The starting design is a 68-residue minibinder that lays two helices against its target, an RNA 2',3'-cyclic phosphodiesterase from unclassified Candidatus Peregrinibacteria.

Target (possibly one domain of the protein): MNESLDFPLHSAFLALPLEGEAKKKFLQLRMKLEEEQHCLSLQQPDTPHLTIQYWAQVTQGEYDAILEQTRVLVENIQPFMLQTKQFNTFSSHDKENVLFFDVKKSQELDHIIEESPWEQMYKPFHPHVTLARIKDAERFTEKKAEIFERLRDCQFDIPVDRFRFYALVDGIHQTPLNTFALPMGED

Starting binder: SRLTRQEAEDAMQDRLLDYLEFMSPMSWPEKEAGPSASESDRAIAERQKAAHLASFLEQLQEILARVQ

The predicted pose of the binder on its target:
């Protein structure tokens, strides 16, 4: 199990993983960007996700609390569907630094954020799935139109039936530590 | 475990890219919230910026300590 974790955990986050067919679609998009690695750092292929909450650092006590809080949060959430939206970028200081796709407006996501017990640092919440971090904004800008053309018409559904908690463990980013299945809703 | 210098450089670049993603202006309340709503939001954002920077620097120190 994970009882040998070295605390504090860094770069911890709770997210909705893309699995199954949605993960396959994500990987197809990722594959279209492989030749652009001179200006992109591609999202790790094993762990595509939509982040709900991020913590820069968590102690063991905070970790234990987050797990219990997550268990309480998810027990009232039934599985739902998200639909992808347009590709876009975030910028920092007028330099594009993240290539992502959005999801369409979702009452279920709004409710999740509303019921979350953690201090919200991003307001408003902007749900998205990162495809790549942009390590060379100038070179990316030169190729942006071609990249977006390559990515267009790649919309798909994302079934959501679990939350997963991840952290940086033993130098490995986005290490999955806990999974919380959403109840099926018959009760 | 121990890292080669190249492995350490790659790890530090990855941490920098993650840090810069977190610091994206698109993510900060000042772009998204009005003045009266943003005083509390600004205080939260500043604490989180400080925490994230501290975590980033600690992670870099841990990487450097593992260099062969």
């Amino acid at each position: 199990m994970n009882e040998s974790l070295d605390f504090p955990l860094h770069s911890a986050f709770l997210a909705l993983p893309l699995e199954g067919e949605a993960k396959k679609k994500f990987l197809q998009l990722r594959m279209k960007l492989e030749e652009e690695q001179h200006c992109l750092s591609l999202q790790q292929p094993d762990t595509p996700h939509l982040t709900i909450q991020y913590w820069a650092q968590v102690t063991q006590g905070e970790y234990d609390a987050i797990l219990e809080q997550t268990r309480v949060l998810v027990e009232n959430i039934q599985p739902f569907m998200l639909q992808t939206k347009q590709f876009n970028t975030f910028s920092s200081h007028d330099k594009e630094n993240v290539l992502f796709f959005d999801v369409k407006k979702s009452q279920e996501l709004d409710h999740i954020i509303e019921e979350s017990p953690w201090e919200q640092m991003y307001k408003p919440f902007h749900p998205h799935v990162t495809l790549a971090r942009i390590k060379d904004a100038e070179r990316f800008t030169e190729k942006k139109a071609e990249i977006f053309e390559r990515l267009r018409d790649c919309q798909f559904d994302i079934p959501v039936d679990r939350f997963r908690f991840y952290a940086l463990v033993d130098g490995i980013h986005q290490t999955p530590l806990n999974t919380f299945a959403l109840p099926m809703g018959e009760d | 475990s121990r890292l080669t210098r190249q492995e350490a450089e790659d790890a530090m670049q990855d941490r920098l890219l993650d840090y810069l993603e977190f610091m994206s202006p698109m993510s900060w309340p000042e772009k998204e919230a009005g003045p009266s709503a943003s005083e509390s939001d600004r205080a939260i954002a500043e604490r989180q910026k400080a925490a994230h920077l501290a975590s980033f620097l600690e992670q870099l120190q841990e990487i450097l300590a593992r260099v062969q």

On the binder's first helix, Asp18 and Glu21 form salt bridges with the target's Arg133, while Phe22 rests against the target's Tyr54, Met121 and Tyr122. The second helix reaches from the target's Glu119 and Lys123 to its His10 and Ala56. All structures and outcomes here come from prediction rather than measurement, so real binding may differ.

## Variant 1: position 20

Mutating leucine 20 to glutamate weakens predicted binding. Both residues hydrogen-bond to the target's Asn97 through the backbone, so the contacts don't explain the drop. The start remains the baseline, the best design so far.

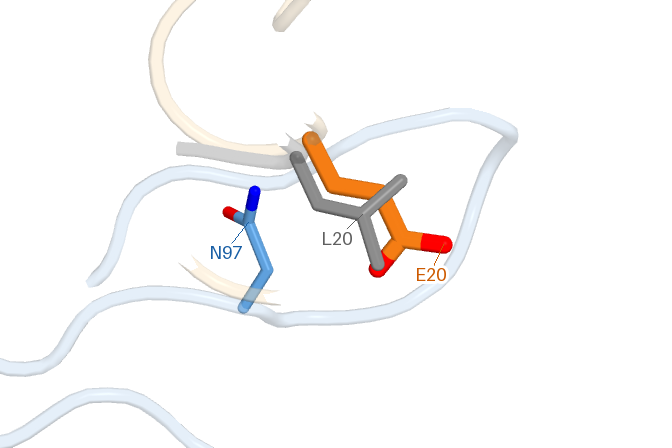
Leucine 20 to glutamate beside Asn97, with the old side chain gray, the new one orange and target residues blue. These views use one predicted model apiece and draw its polar contacts as dashes; the text goes by what most predictions agree on, which may be fewer bonds.

## Variant 2: positions 25 and 48

With proline 25 to serine and glutamine 48 to lysine, predicted binding is about the same. Ser25 gives up proline's contact with the target's Ser91 and Ser92, and Lys48 leaves the target's Met121, only grazing its Gln53. The lost contacts seem dispensable here, but neither mutation is kept.

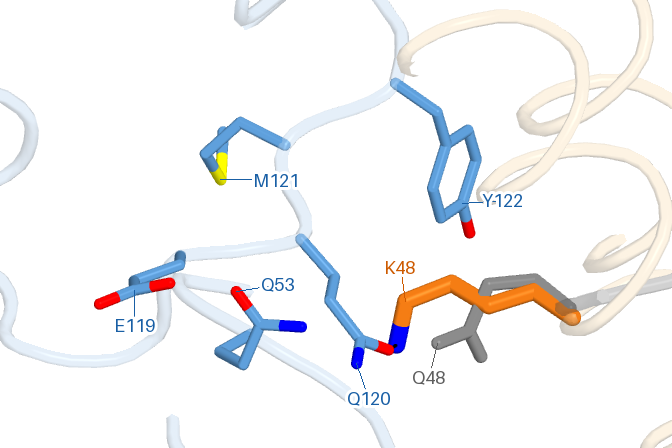
Glutamine 48 to lysine, with the target's Gln53 and Glu119 through Tyr122.

## Variant 3: position 13

Changing glutamine 13 to tryptophan makes predicted binding far weaker. Gln13 only brushes the target's Lys135, yet the variant cannot be placed reliably on the target. A bulky ring may be hard to accommodate at this polar edge, though there is no trustworthy structure to check.

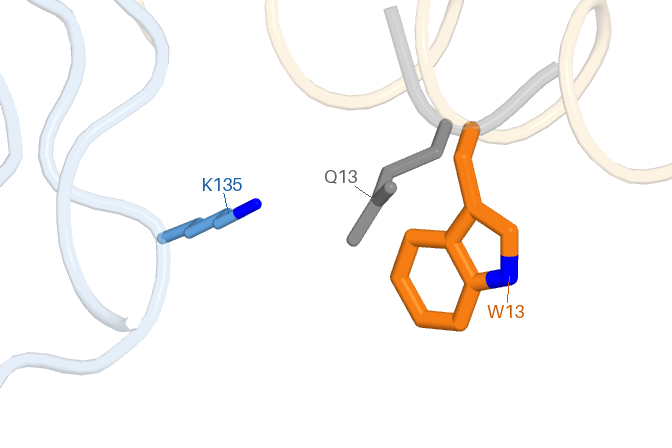
Glutamine 13 to tryptophan near the target's Lys135.

## Variant 4: position 41

The aspartate 41 to glutamate variant underperforms in silico. Asp41, on the second helix, forms a salt bridge with the target's Lys123, whereas Glu41 makes no lasting contact. The charge is unchanged, so the extra methylene probably puts the carboxylate in the wrong place.

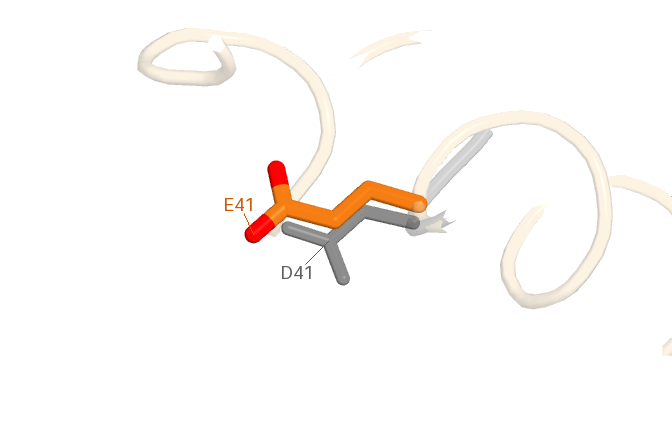
Aspartate 41 to glutamate, with the old binder overlaid on the new pose and no target residue near enough to draw.

## Variant 5: positions 23 and 27

Together, methionine 23 to isoleucine and serine 27 to aspartate strengthen predicted binding. Ile23, like the methionine, just skims the target's Ser92. Position 27 trades contact with the target's Tyr122 for a hydrogen bond to that serine, whose hydroxyl is a natural partner for a carboxylate. Elsewhere, the binder's Arg15 lets go of the target's His173.

The new bond is a plausible contributor, but the two mutations can't be credited separately. Both enter the baseline.

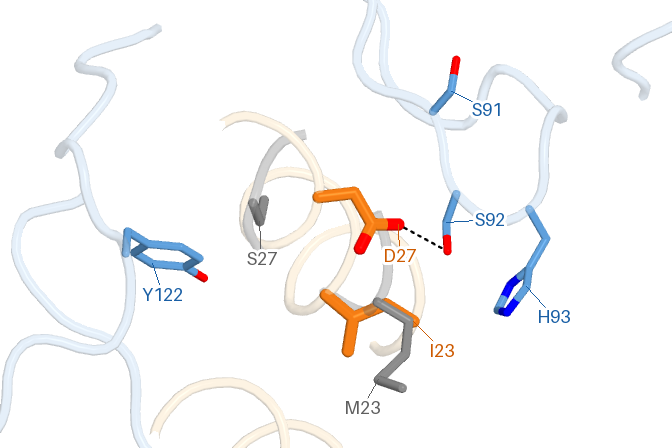
Serine 27 to aspartate and methionine 23 to isoleucine, with the target's Ser91, Ser92, His93 and Tyr122.

## Variant 6: positions 21 and 59

Combining glutamate 21 to proline with glutamine 59 to glutamate gives much weaker predicted binding, and no dependable pose emerges. In the baseline, Glu21 lies against the target's Val98, hydrogen-bonds to its Thr130 and pairs with its Arg133, while Gln59 touches its His10. Proline cannot make those polar interactions and tends to disrupt helices. That makes it the likelier cause, though the new charge at 59 may contribute.

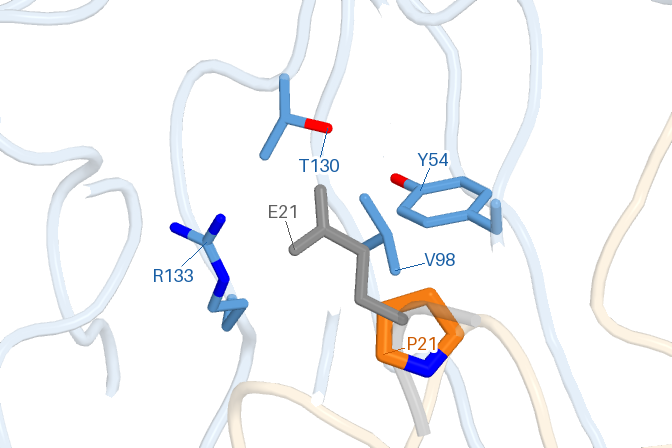
Glutamate 21 to proline, overlaid on the earlier pose, with the target's Tyr54, Val98, Thr130 and Arg133.

## Variant 7: positions 20 and 32

Predicted binding drops with leucine 20 to methionine plus glutamate 32 to lysine. Met20 touches the target's Asn97 just as leucine does, and neither residue at 32 engages the target consistently in this background. The contacts offer no explanation, and Leu20 and Glu32 stay.

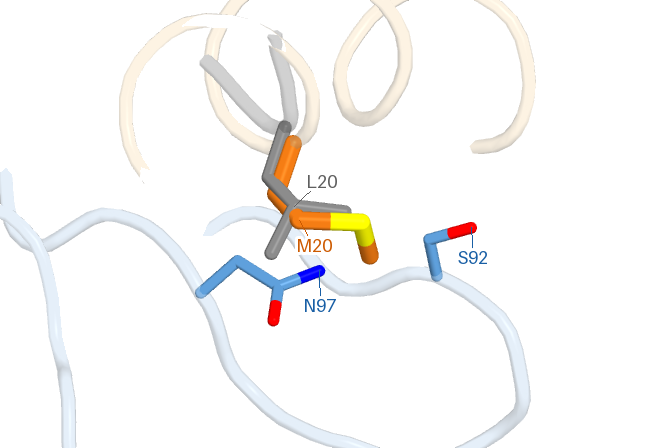
Leucine 20 to methionine, with the target's Ser92 and Asn97.

## Variant 8: positions 23 and 25

A variant carrying isoleucine 23 to serine and proline 25 to glutamine underperforms in silico. Ser23 gains a hydrogen bond to the target's Ser92. Pro25 by now sits against the target's Phe90 and Tyr122, and Gln25 keeps those neighbors while also reaching His128.

However, the binder's Phe22 and Ser24 lose hydrogen bonds to the target's Tyr122 and Asn97, respectively. Those losses, or burying a polar amide among aromatic rings, may outweigh the additions.

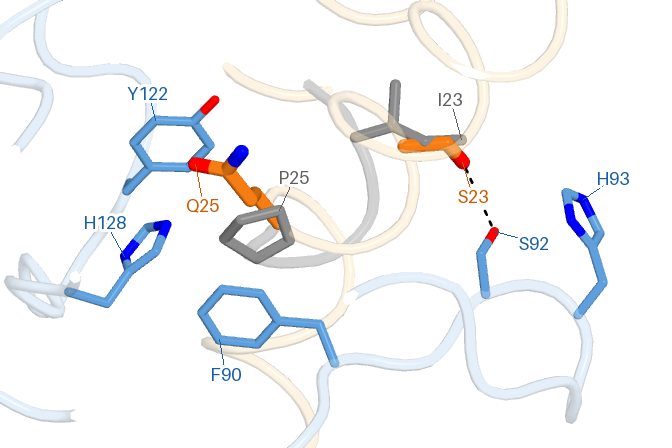
Proline 25 to glutamine and isoleucine 23 to serine, with the target's Phe90, Ser92, His93, Tyr122 and His128.

## Variant 9: position 29

On its own, proline 29 to alanine outperforms the baseline in silico. Pro29 has no persistent partner, but Ala29 settles against the target's Tyr122, and the neighboring Trp28 now meets the target's Pro124. Further back, the binder's Asp14 and Arg15 gain hydrogen bonds to the target's His173.

Alanine restores a backbone NH and removes proline's ring constraint, which may let this end of the first helix fit the target's loop more closely. Ala29 is carried forward.

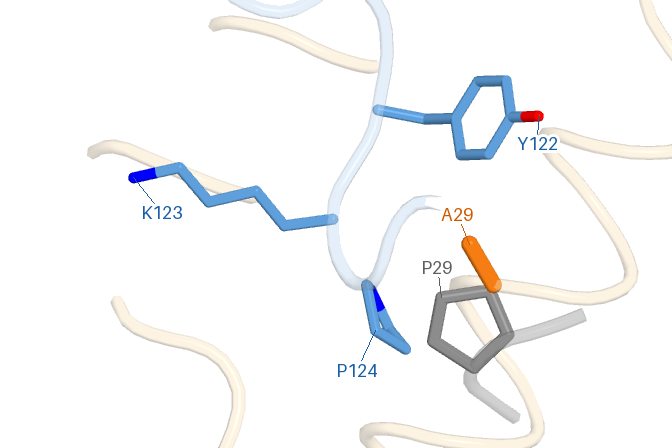
Proline 29 to alanine, with the target's Tyr122, Lys123 and Pro124.

## Variant 10: positions 14 and 27

Predicted binding is weaker after mutating aspartate 14 to glutamine and aspartate 27 to serine. Asp14 has a salt bridge to the target's Arg133 and a hydrogen bond to its His173, both of which neutral Gln14 loses. Ser27 still touches the target's Ser92 but no longer hydrogen-bonds to it. Either missing carboxylate could be responsible, and both aspartates are retained.

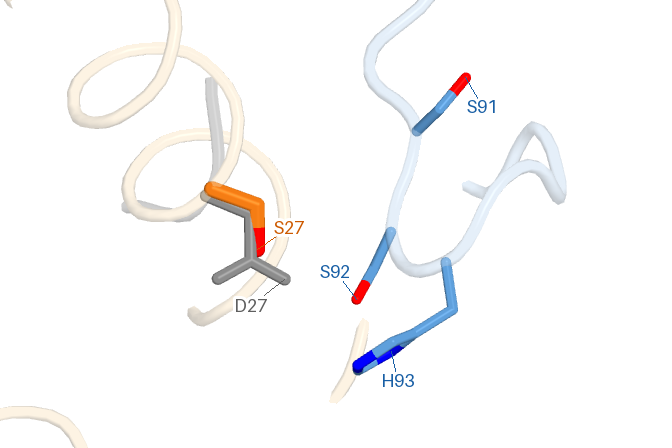
Aspartate 27 to serine, with the target's Ser91, Ser92 and His93.

## Variant 11: position 18

Swapping aspartate 18 to glutamate leaves predicted binding essentially level. Glu18 preserves the hydrogen bond to the target's Ser11 and turns a simple contact with its His173 into another. Unlike position 41, this site seems to accept either length of acid. The baseline keeps Asp18.

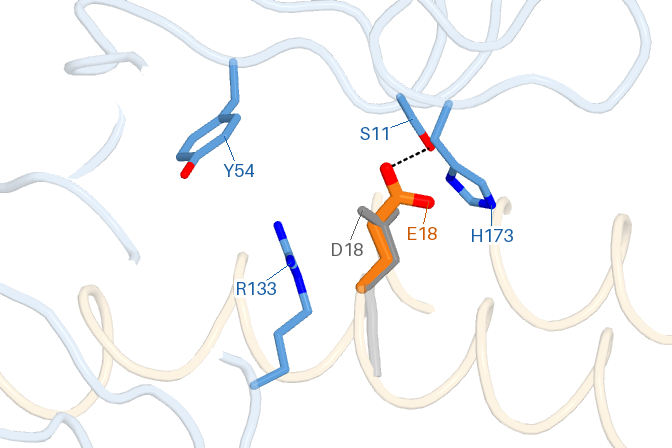
Aspartate 18 to glutamate, with the target's Ser11, Tyr54, Arg133 and His173.

## Variant 12: positions 21 and 25

Glutamate 21 to glutamine, paired with proline 25 to tryptophan, performs on par with the baseline in silico. Gln21 keeps the hydrogen bond to the target's Thr130, and the binder's Asp18 picks up a salt bridge to the target's Arg133. Trp25 extends beyond the target's Phe90 and Tyr122 to its Thr51, Phe125 and His128.

There is evidently modelled room for a large ring, and the charge at 21 may be optional, although a gain at one site could mask a loss at the other. Neither mutation is adopted.

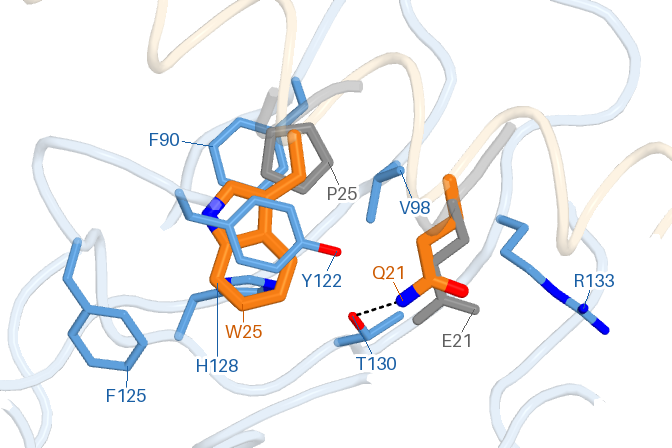
Proline 25 to tryptophan and glutamate 21 to glutamine, with target residues including Phe90, Tyr122, Thr130 and Arg133.

## Variant 13: position 17

Going from leucine 17 to aspartate lowers predicted binding. Leu17 lies against the target's Arg133 and Lys135, while Asp17 touches only the arginine and forms no salt bridge. An acid looks attractive beside basic residues, but their long aliphatic stems probably suit leucine better, and leucine stays.

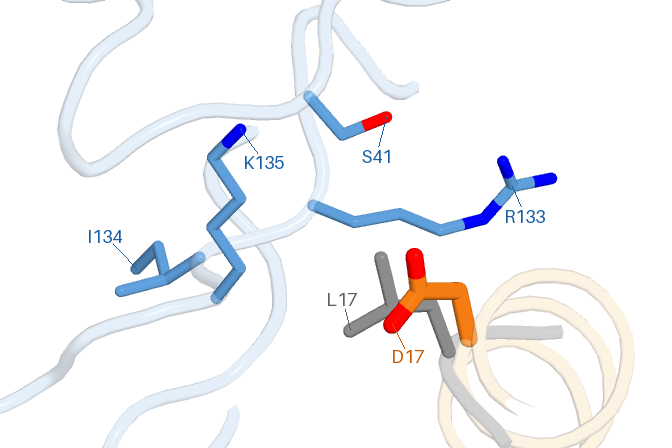
Leucine 17 to aspartate, with the target's Ser41, Arg133, Ile134 and Lys135.

## Variant 14: position 25

With proline 25 to valine, predicted binding is stronger. Valine contacts the same target residues, Phe90 and Tyr122. Around it, the binder's Phe22 gains contact with the target's Met121 and Ser24 with the target's Ser91, while Asp14 loses its hydrogen bond to the target's His173.

A compact hydrophobic side chain without proline's backbone constraint may seat the helix better. Serine, glutamine and tryptophan also remove proline and bring no gain, but each comes with a second mutation. Val25 joins the baseline.

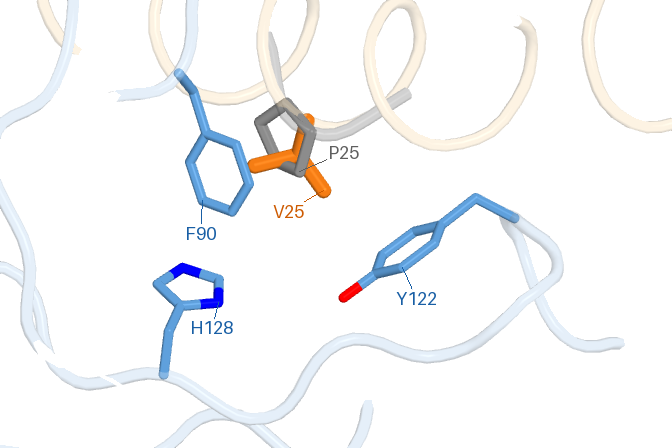
Proline 25 to valine, with the target's Phe90, Tyr122 and His128.

## Variant 15: position 55

Mutating serine 55 to aspartate makes little difference to predicted binding. On the second helix, Asp55 keeps the hydrogen bond to the target's His10 and exchanges one to the Ala56 backbone for one to Gln57. The binder's Glu58 and Gln59 also gain hydrogen bonds while losing some packing. These trades appear to cancel, and Ser55 remains.

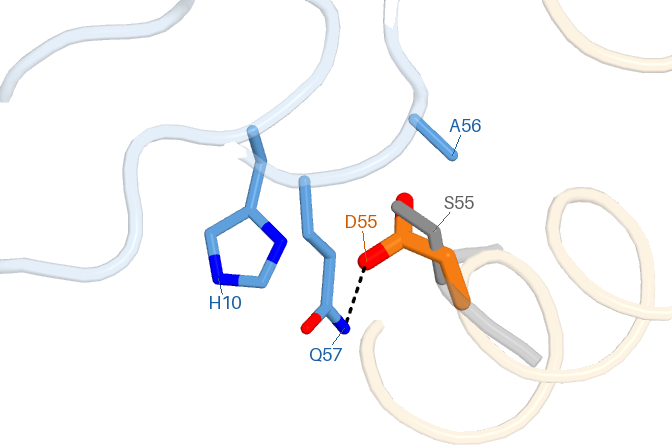
Serine 55 to aspartate, with the target's His10, Ala56 and Gln57.

## The final design and what the target favors

The best design is variant 14, which carries methionine 23 to isoleucine, proline 25 to valine, serine 27 to aspartate and proline 29 to alanine. It far outperforms the start in silico, with a confidently predicted interface.

Final binder: SRLTRQEAEDAMQDRLLDYLEFISVMDWAEKEAGPSASESDRAIAERQKAAHLASFLEQLQEILARVQ

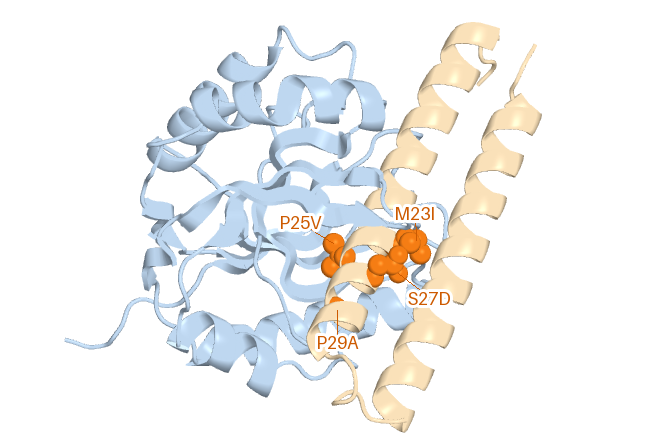
The final complex, with the target pale blue, the binder pale orange and side chains that differ from the start as orange spheres.

The predictions favor a first helix that covers the target's Phe90 and Tyr122 with compact nonpolar residues, Val25 and Ala29, in place of prolines. Phe22 and Trp28 extend this hydrophobic surface, though neither is varied. Leucine is preferred at 17, against the target's Arg133 and Lys135, and at 20, beside its Asn97.

Around that core, the modelled interface uses well-placed polar groups: glutamate or perhaps glutamine at 21 for the target's Thr130, either acid at 18 for its Ser11, and Asp27, kept together with Ile23, for its Ser92. On the second helix, the short Asp41 suits the target's Lys123, and serine or aspartate at 55 serves its His10.

The predictions argue against tryptophan at 13, an acid replacing Leu17 or Leu20, a longer acid at 41 and, probably, proline at 21. Extra hydrogen bonds or a broader footprint do not by themselves improve predicted binding.